Scientist: The target is a DUF952 domain-containing protein from a Chloroflexota bacterium.

Target sequence: MFHITTDADWARAQAEGAYSASTRELTLAQVGFVHCAFEEQVAGVANSFFRGVAKLVVLRISIDKLNAEVRYEDLEGGNVLFPHVYGPLNLDAVVAVMALPRGRDGTFTFTVAATS

Starting antibody Fv, numbered sequentially along each chain: VH: EVQLQQSGTVLARPGASVKMSCEASGYRFRAFMSHWVKQRPGQGLEWIGAINPKRGHESYIQKFKGKAKLTAVTSTTSVYMELSSLTNEDSAVYYCTLVSDLEAKPYWGQGTLVTVSA VL: EIVLTQSPVTLSVTPGDSVSLSCRASRDVGDYLHWFQQTSHESPRLLIKYAGKLASGIPSRFSGSGSGTDFTLSINSVETEDFGMYFCQQVVTVPITFGGGTKLEIK

Predicted complex (target, then binder):
């Protein structure tokens, strides 16, 4: 499971011991959940909502290590389920911090690199 | 651009109920939560509660449980708040907001003035 | 519930003055503190997010600082449109709470 965030939000989470943001600089308290994505959804979400946002990274999250409940919901009405985490991300559930590269046309692409 | 239109001014008697509305337009992006805020004349802002406009899940601060009821029409982004057993302490402007990732900020309605008088 | 205490309650200044407004949280909120402005007959407007980040479209004369429990909103050279109410808000946890506000008024 993956989550698009900024360097700033991730640094804040490391300083505070838990991730309590959500999306586009909105917090968990404001949104009600951490908005996450499956691998195949990451690029689409990035291109639809994050094109003007600098210094993006992608968190790889192990669902098995999460303390908070994960729900798979269509809250946007597109007949597409997204994973939503109903609570803070405990940092030991974040197993990788990955680049979100932008092509020459300004579009994001995302693939999970082979083993690190 | 997202615009939030709230229903008009309400004059009510003590003990009555009022239902006010908040309707979103211009929406092209994800909307996550509608948060509701009370402001008495010349005073600060007080959070009442929030509702997910697509699923209708609501939460309230303890003070407003049983006083305020948030509902949503799941086919739209329209949200309603009902205040019951009105007293003079309920006389305030009530704002709806909508949390959306369009501008990475909440959008605010223009407010609904509720006046409770005998 | 996290209580936010703002001071002063009222601040009387002349246009061109520089001012600082304080917000103190009852417990550590990290940098999850926002500042709003409310001028007469309008809904609140976001000024500062995450203690120090200027919101889109807000003039650079506004700035914020602080973390944890003590926060400051600063206005360099107050302009006539700046008079009104200023509120801090914590977004760490529900219930989301606001400070009591500081009224910035013309002297």

Colleague: Every structure and outcome here comes from computer prediction, with nothing measured in an assay.

Scientist: Is the heavy N52Y + heavy D101S + light Y50D variant worth pursuing?

Colleague: No, it's predicted to bind worse. In the template, our best design so far, heavy Asn52 in CDR-H2 only grazes the target, heavy Asp101 in CDR-H3 contacts target Arg24 and Phe49, and light Tyr50 in CDR-L2 lies against target Arg12, Glu25 and Thr27. An aspartate near Glu25 might be repelled, but the variant has no reliable pose and no mutation can be singled out.

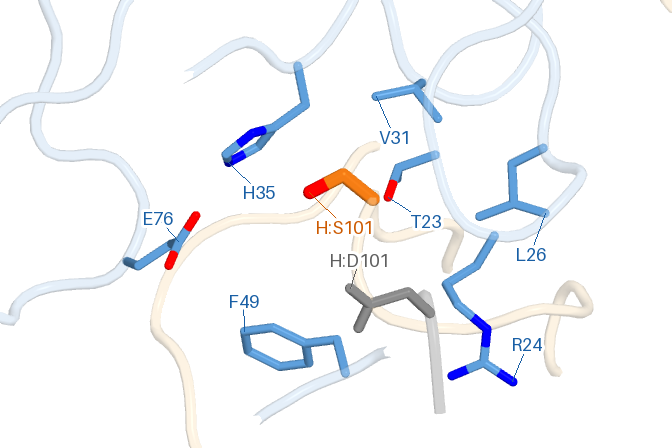
Heavy D101S overlaid on the template's pose near target Arg24 and Phe49, with the old side chain gray, the new one orange and target residues blue. Only one of the repeated predictions is pictured each time, with dashes for its possible hydrogen bonds; a bond that most other predictions lack is treated as absent in the text.

Scientist: Is heavy L102R an upgrade over the template?

Colleague: No, it's a sideways move in the prediction. This CDR-H3 leucine only brushes target Arg24, and arginine finds no lasting partner.

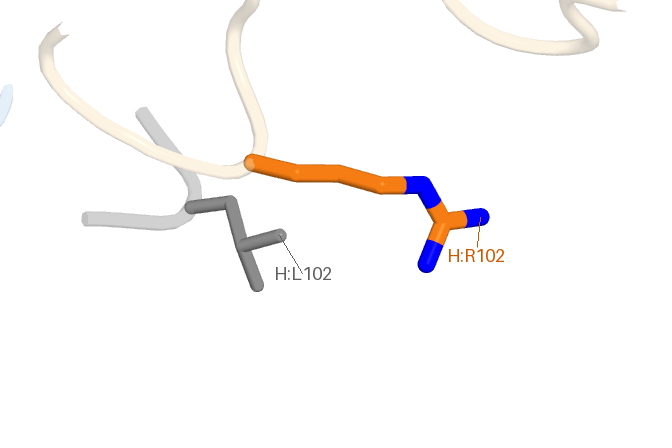
Heavy L102R, with no target residue close enough to draw.

Scientist: Quick check on heavy D101N: gain, loss or wash?

Colleague: A predicted wash. Asparagine keeps aspartate's shape without its charge, so that charge seems dispensable, though the new pose is uncertain.

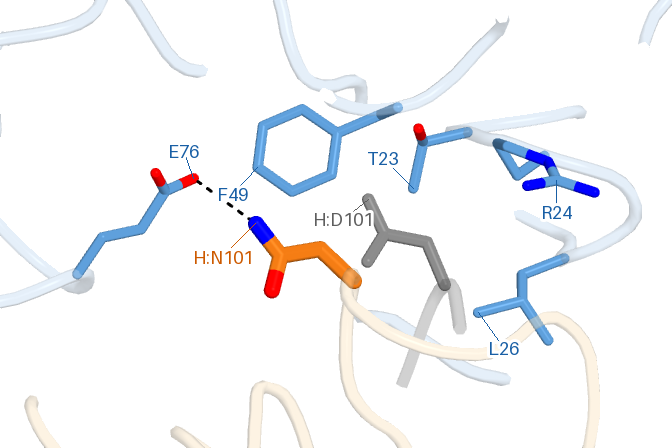
Heavy D101N with target Thr23, Arg24, Leu26, Phe49 and Glu76.

Scientist: Should I prioritize light D31E?

Colleague: No particular reason; predicted binding is unchanged. Light Asp31 in CDR-L1 pairs with target Arg12 but also sits near the negative Glu16. Glutamate holds neither contact, perhaps shedding an attraction and a repulsion together.

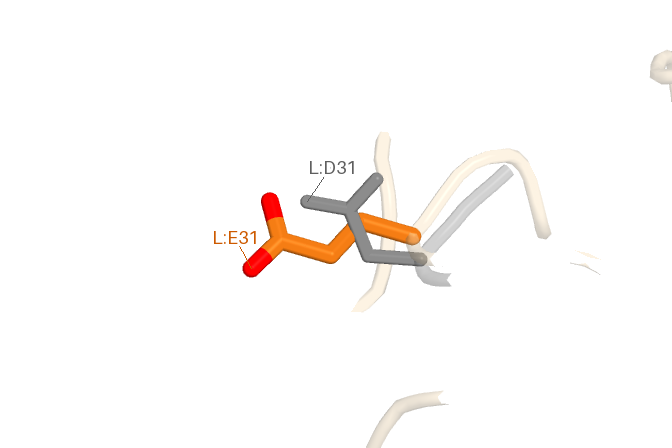
Light D31E, with the old binder overlaid on the new pose and no target residue near enough to draw.

Scientist: If the binder carried light K53L, would it bind more strongly?

Colleague: No, modelled binding stays about the same. Leucine gives up this CDR-L2 lysine's salt bridge to target Glu25, so that bridge appears to contribute little.

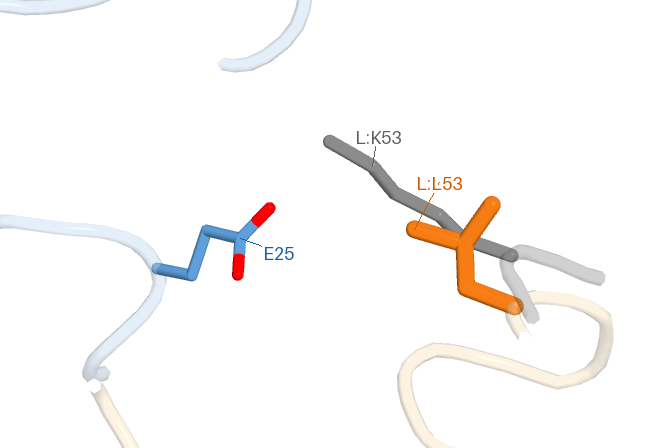
Light K53L beside target Glu25.

Scientist: Any benefit from heavy D101A + heavy A104L + light K49R?

Colleague: No predicted benefit, no harm. Heavy Asp101 and Ala104, both in CDR-H3, touch target Arg24, while light Lys49 in the framework pairs with target Glu25. Arginine preserves the positive charge, but the pose is too uncertain to show which contacts survive.

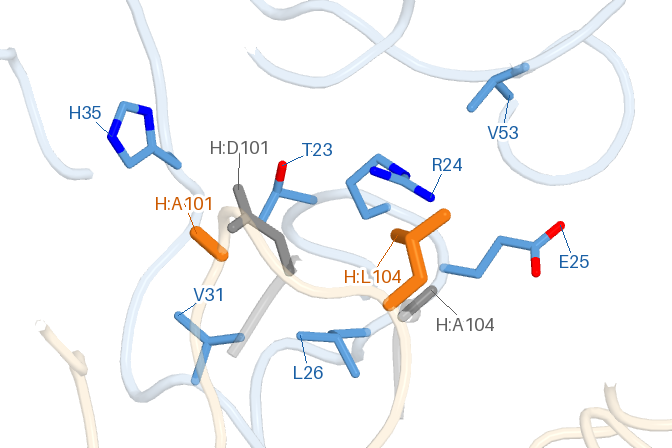
Heavy D101A + heavy A104L overlaid on the template's pose, near target Arg24, Glu25 and Leu26.

Scientist: Is heavy F32T + heavy D101I + light V92T worth pursuing?

Colleague: Yes, it's predicted to bind better and becomes the template. In CDR-H1, heavy Phe32 rested against target Thr23, Val31, Phe33 and His35. The smaller threonine keeps Phe33 and hydrogen-bonds to the Val31 backbone. Heavy Ile101 now lies against target Thr23, Val31 and Glu76, plausibly filling space the ring vacates with a nonpolar side chain. Light position 92 in CDR-L3 skims target Ala29 either way. The credit belongs to the set.

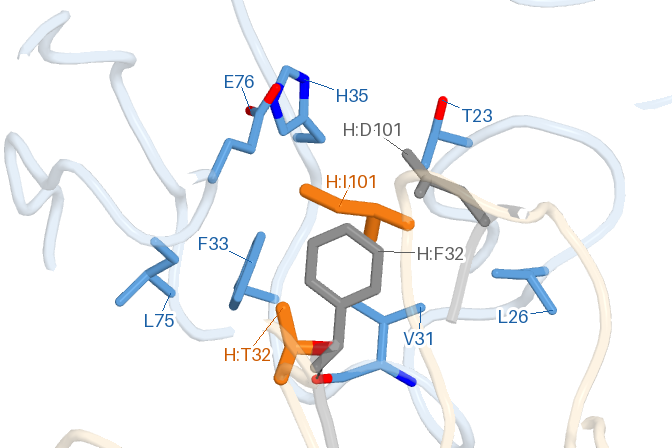
Heavy D101I + heavy F32T near target Thr23, Val31, Phe33 and Glu76, with the old binder overlaid on the new pose.

Scientist: Is heavy H35R an upgrade?

Colleague: No, it's a large predicted downgrade. Heavy His35 in CDR-H1 nestles against target Gln30 and hydrogen-bonds to its backbone. Arginine yields no dependable pose, perhaps because it is too long for that spot.

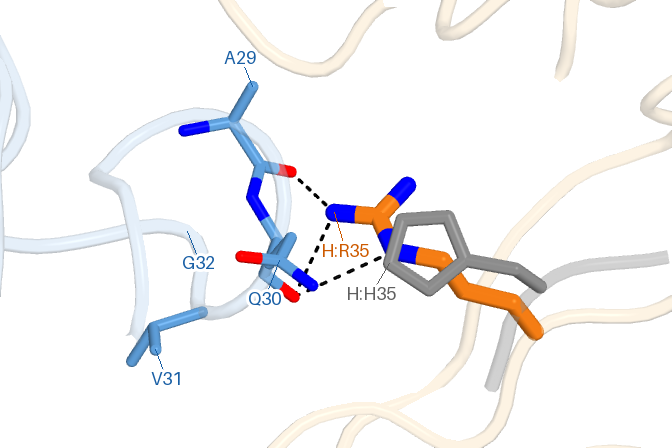
Heavy H35R with target Ala29, Gln30, Val31 and Gly32.

Scientist: Light K53D: gain, loss or wash?

Colleague: A predicted loss. The salt bridge to target Glu25 disappears again. Since leucine was tolerated in the earlier template, the likelier problem is putting a negative charge near that glutamate.

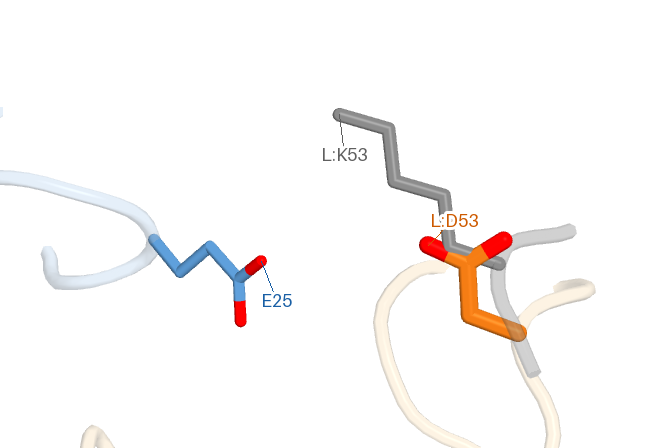
Light K53D beside target Glu25.

Scientist: Should I prioritize light V91T?

Colleague: Yes, predicted binding rises, and this becomes the template. Light Val91 in CDR-L3 touches target Thr27 and Gln30, with a backbone hydrogen bond to Thr27. Threonine keeps that bond and adds one to Gln30. It probably helps by supplying a hydroxyl in nearly the same shape.

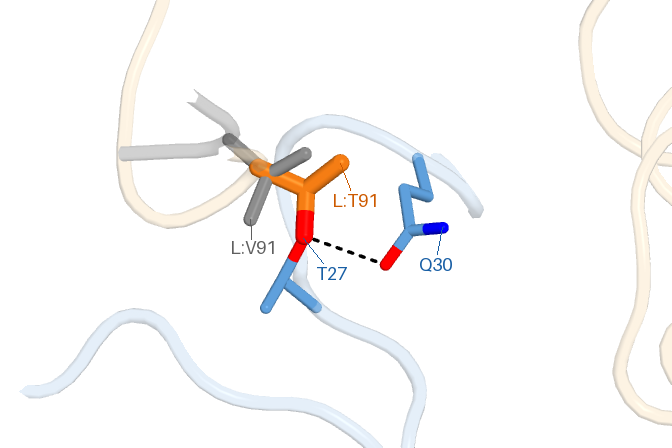
Light V91T with target Thr27 and Gln30.

Scientist: Would heavy S100D + light G30F + light T91R strengthen binding?

Colleague: No, it's expected to weaken sharply, and no trustworthy pose emerges. Heavy Ser100 in CDR-H3 and light Gly30 in CDR-L1 only skirt target Leu26 and Arg12, respectively. Replacing light Thr91 with bulky arginine could disrupt the bonds to target Thr27 and Gln30, but this round doesn't isolate it.

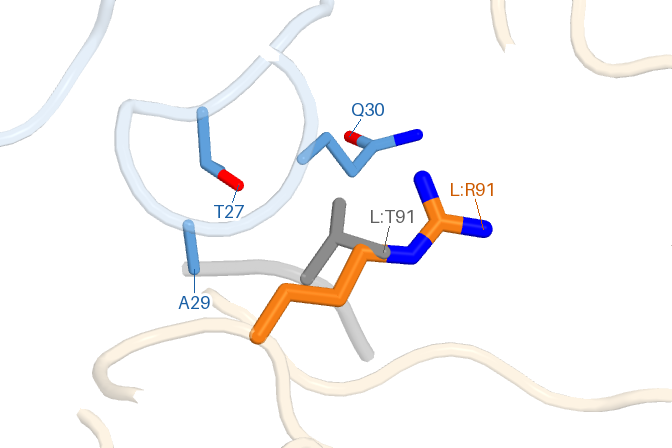
Light T91R with target Thr27, Ala29 and Gln30.

Scientist: Any benefit from heavy S100D + heavy L102R + light Y32R?

Colleague: None, the set is a predicted liability. Light Tyr32 in CDR-L1 hydrogen-bonds to target Asp9 and lies against Glu25 and Thr27. Arginine there gains a salt bridge to Asp9 and a hydrogen bond to Ser20, but approaches the positive target Arg12. Heavy position 102 loosens its contact with target Glu76, and heavy position 100 stays marginal. Repulsion may contribute, though the blame can't be divided.

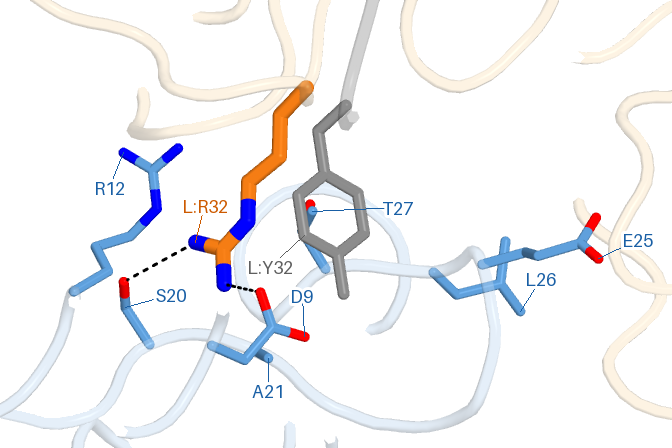
Light Y32R with target Asp9, Arg12, Ser20, Glu25 and Thr27.

Scientist: Is light Y32D worth pursuing?

Colleague: No, it's predicted to bind worse. Aspartate forms a salt bridge with target Arg12 and still touches Thr27, but loses Asp9 and Glu25. With both charges on this patch, a broad, neutral tyrosine seems to fit better.

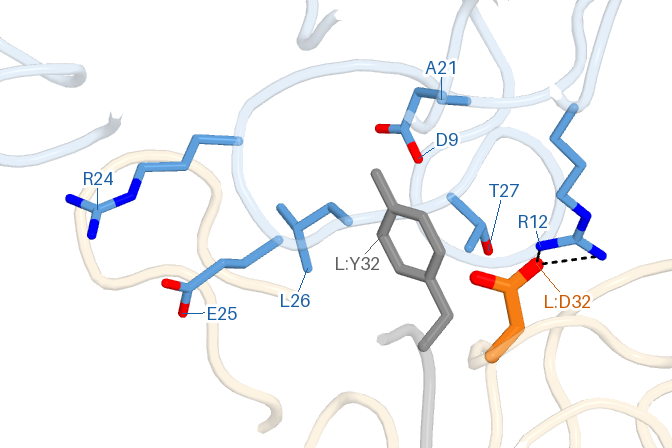
Light Y32D with target Asp9, Arg12, Glu25 and Thr27.

Scientist: Is light Y50V an upgrade?

Colleague: Yes, a predicted upgrade, and it becomes the template. By now light Tyr50 rests only on target Glu25, and valine does the same. The ring looks unnecessary, but the contacts don't explain the gain.

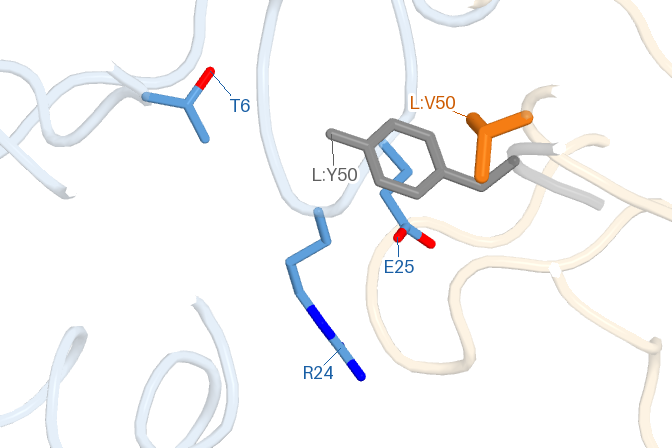
Light Y50V with target Thr6, Arg24 and Glu25.

Scientist: What about heavy N52K + heavy I101K + light D28S: gain, loss or wash?

Colleague: A large predicted loss. Heavy Lys52 reaches target Phe33 and Tyr86, where asparagine made little contact. Heavy Lys101 bonds to target His35 and Glu76, but abandons isoleucine's fit against Thr23, Val31 and Phe33 and its backbone bond to Arg24. In CDR-L1, light Ser28 loses aspartate's salt bridge and backbone bond to target Arg12. Putting lysine by a largely nonpolar patch may be costly, but any of the three could contribute.

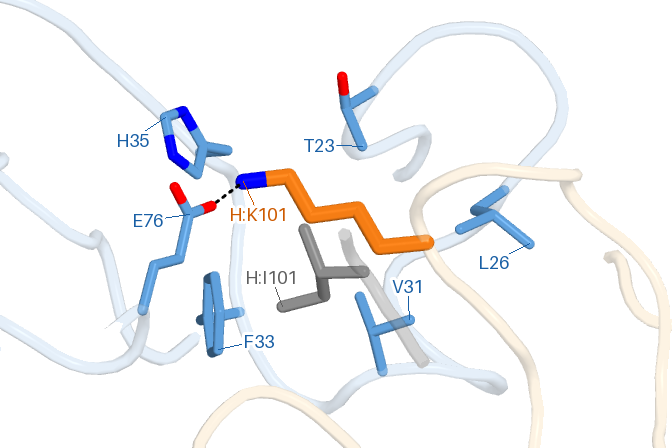
Heavy I101K with target Thr23, Val31, Phe33, His35 and Glu76.

Scientist: Should I prioritize heavy R55Y?

Colleague: No particular reason; computed binding holds level. Heavy Arg55 in CDR-H2 pairs with target Glu73 but sits near the positive Arg71. Tyrosine hydrogen-bonds to Glu73 and still touches Arg71 and Tyr86, so losing the salt bridge may be offset by relieving repulsion.

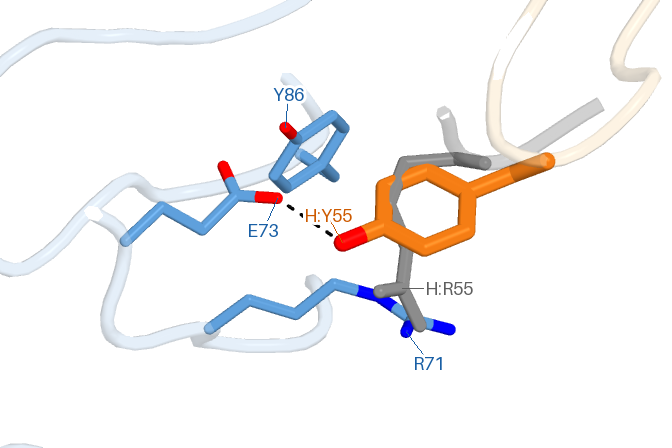
Heavy R55Y with target Arg71, Glu73 and Tyr86.

Scientist: Would heavy I101L make binding stronger?

Colleague: No, it's expected to stay about the same. Leucine keeps target Phe33 and the backbone bond to Arg24, trading Thr23 and Val31 for Glu76. Either nonpolar shape seems acceptable. The light Asp28 bonds to target Arg12 also vanish, suggesting they aren't essential.

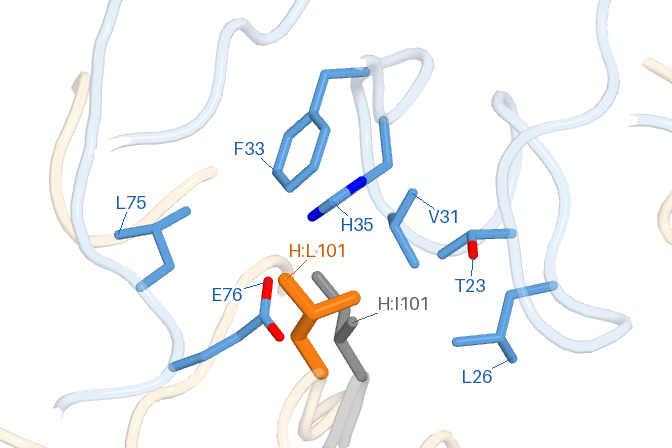
Heavy I101L with target Thr23, Val31, Phe33 and Glu76.

Scientist: Which design comes out best overall?

Colleague: The one carrying heavy F32T + heavy D101I + light V92T + light V91T + light Y50V. It's predicted to bind far better than the start, with a confidently modelled interface.

Final sequence: VH: EVQLQQSGTVLARPGASVKMSCEASGYRFRATMSHWVKQRPGQGLEWIGAINPKRGHESYIQKFKGKAKLTAVTSTTSVYMELSSLTNEDSAVYYCTLVSILEAKPYWGQGTLVTVSA VL: EIVLTQSPVTLSVTPGDSVSLSCRASRDVGDYLHWFQQTSHESPRLLIKVAGKLASGIPSRFSGSGSGTDFTLSINSVETEDFGMYFCQQTTTVPITFGGGTKLEIK

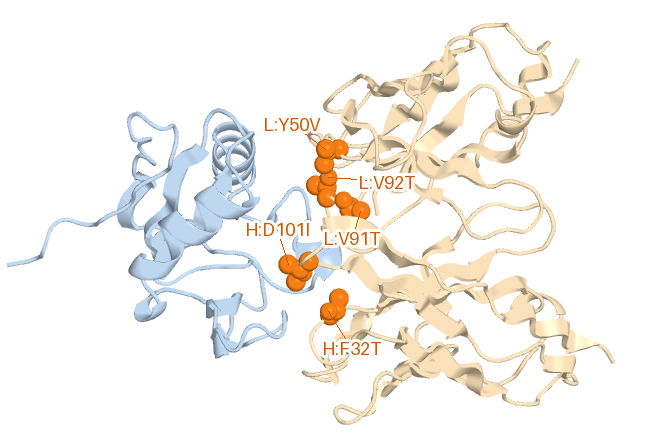
The final complex, with the target pale blue, the binder pale orange and side chains that differ from the start as orange spheres.

Scientist: So what does this target want from a binder?

Colleague: The predictions favor a close fit along target residues 23 to 33. Around target Gln30, they favor histidine at heavy 35 and a small hydrogen-bonding threonine at light 91. Against target Thr23, Val31 and Phe33, they favor isoleucine or leucine at heavy 101, with the smaller threonine at heavy 32, although those two positions only improved as part of a set. Light 32 suits tyrosine, spanning target Asp9, Glu25 and Thr27, while light 50 does better with compact valine.

They argue against arginine at heavy 35 and aspartate at light 32 or 53. Arginine at light 32 or 91 and lysine at heavy 101 are suspect too, but appear only in combinations. A new salt bridge isn't reason enough for a mutation: here, variants that gain one at the expense of existing close contacts are predicted to bind worse.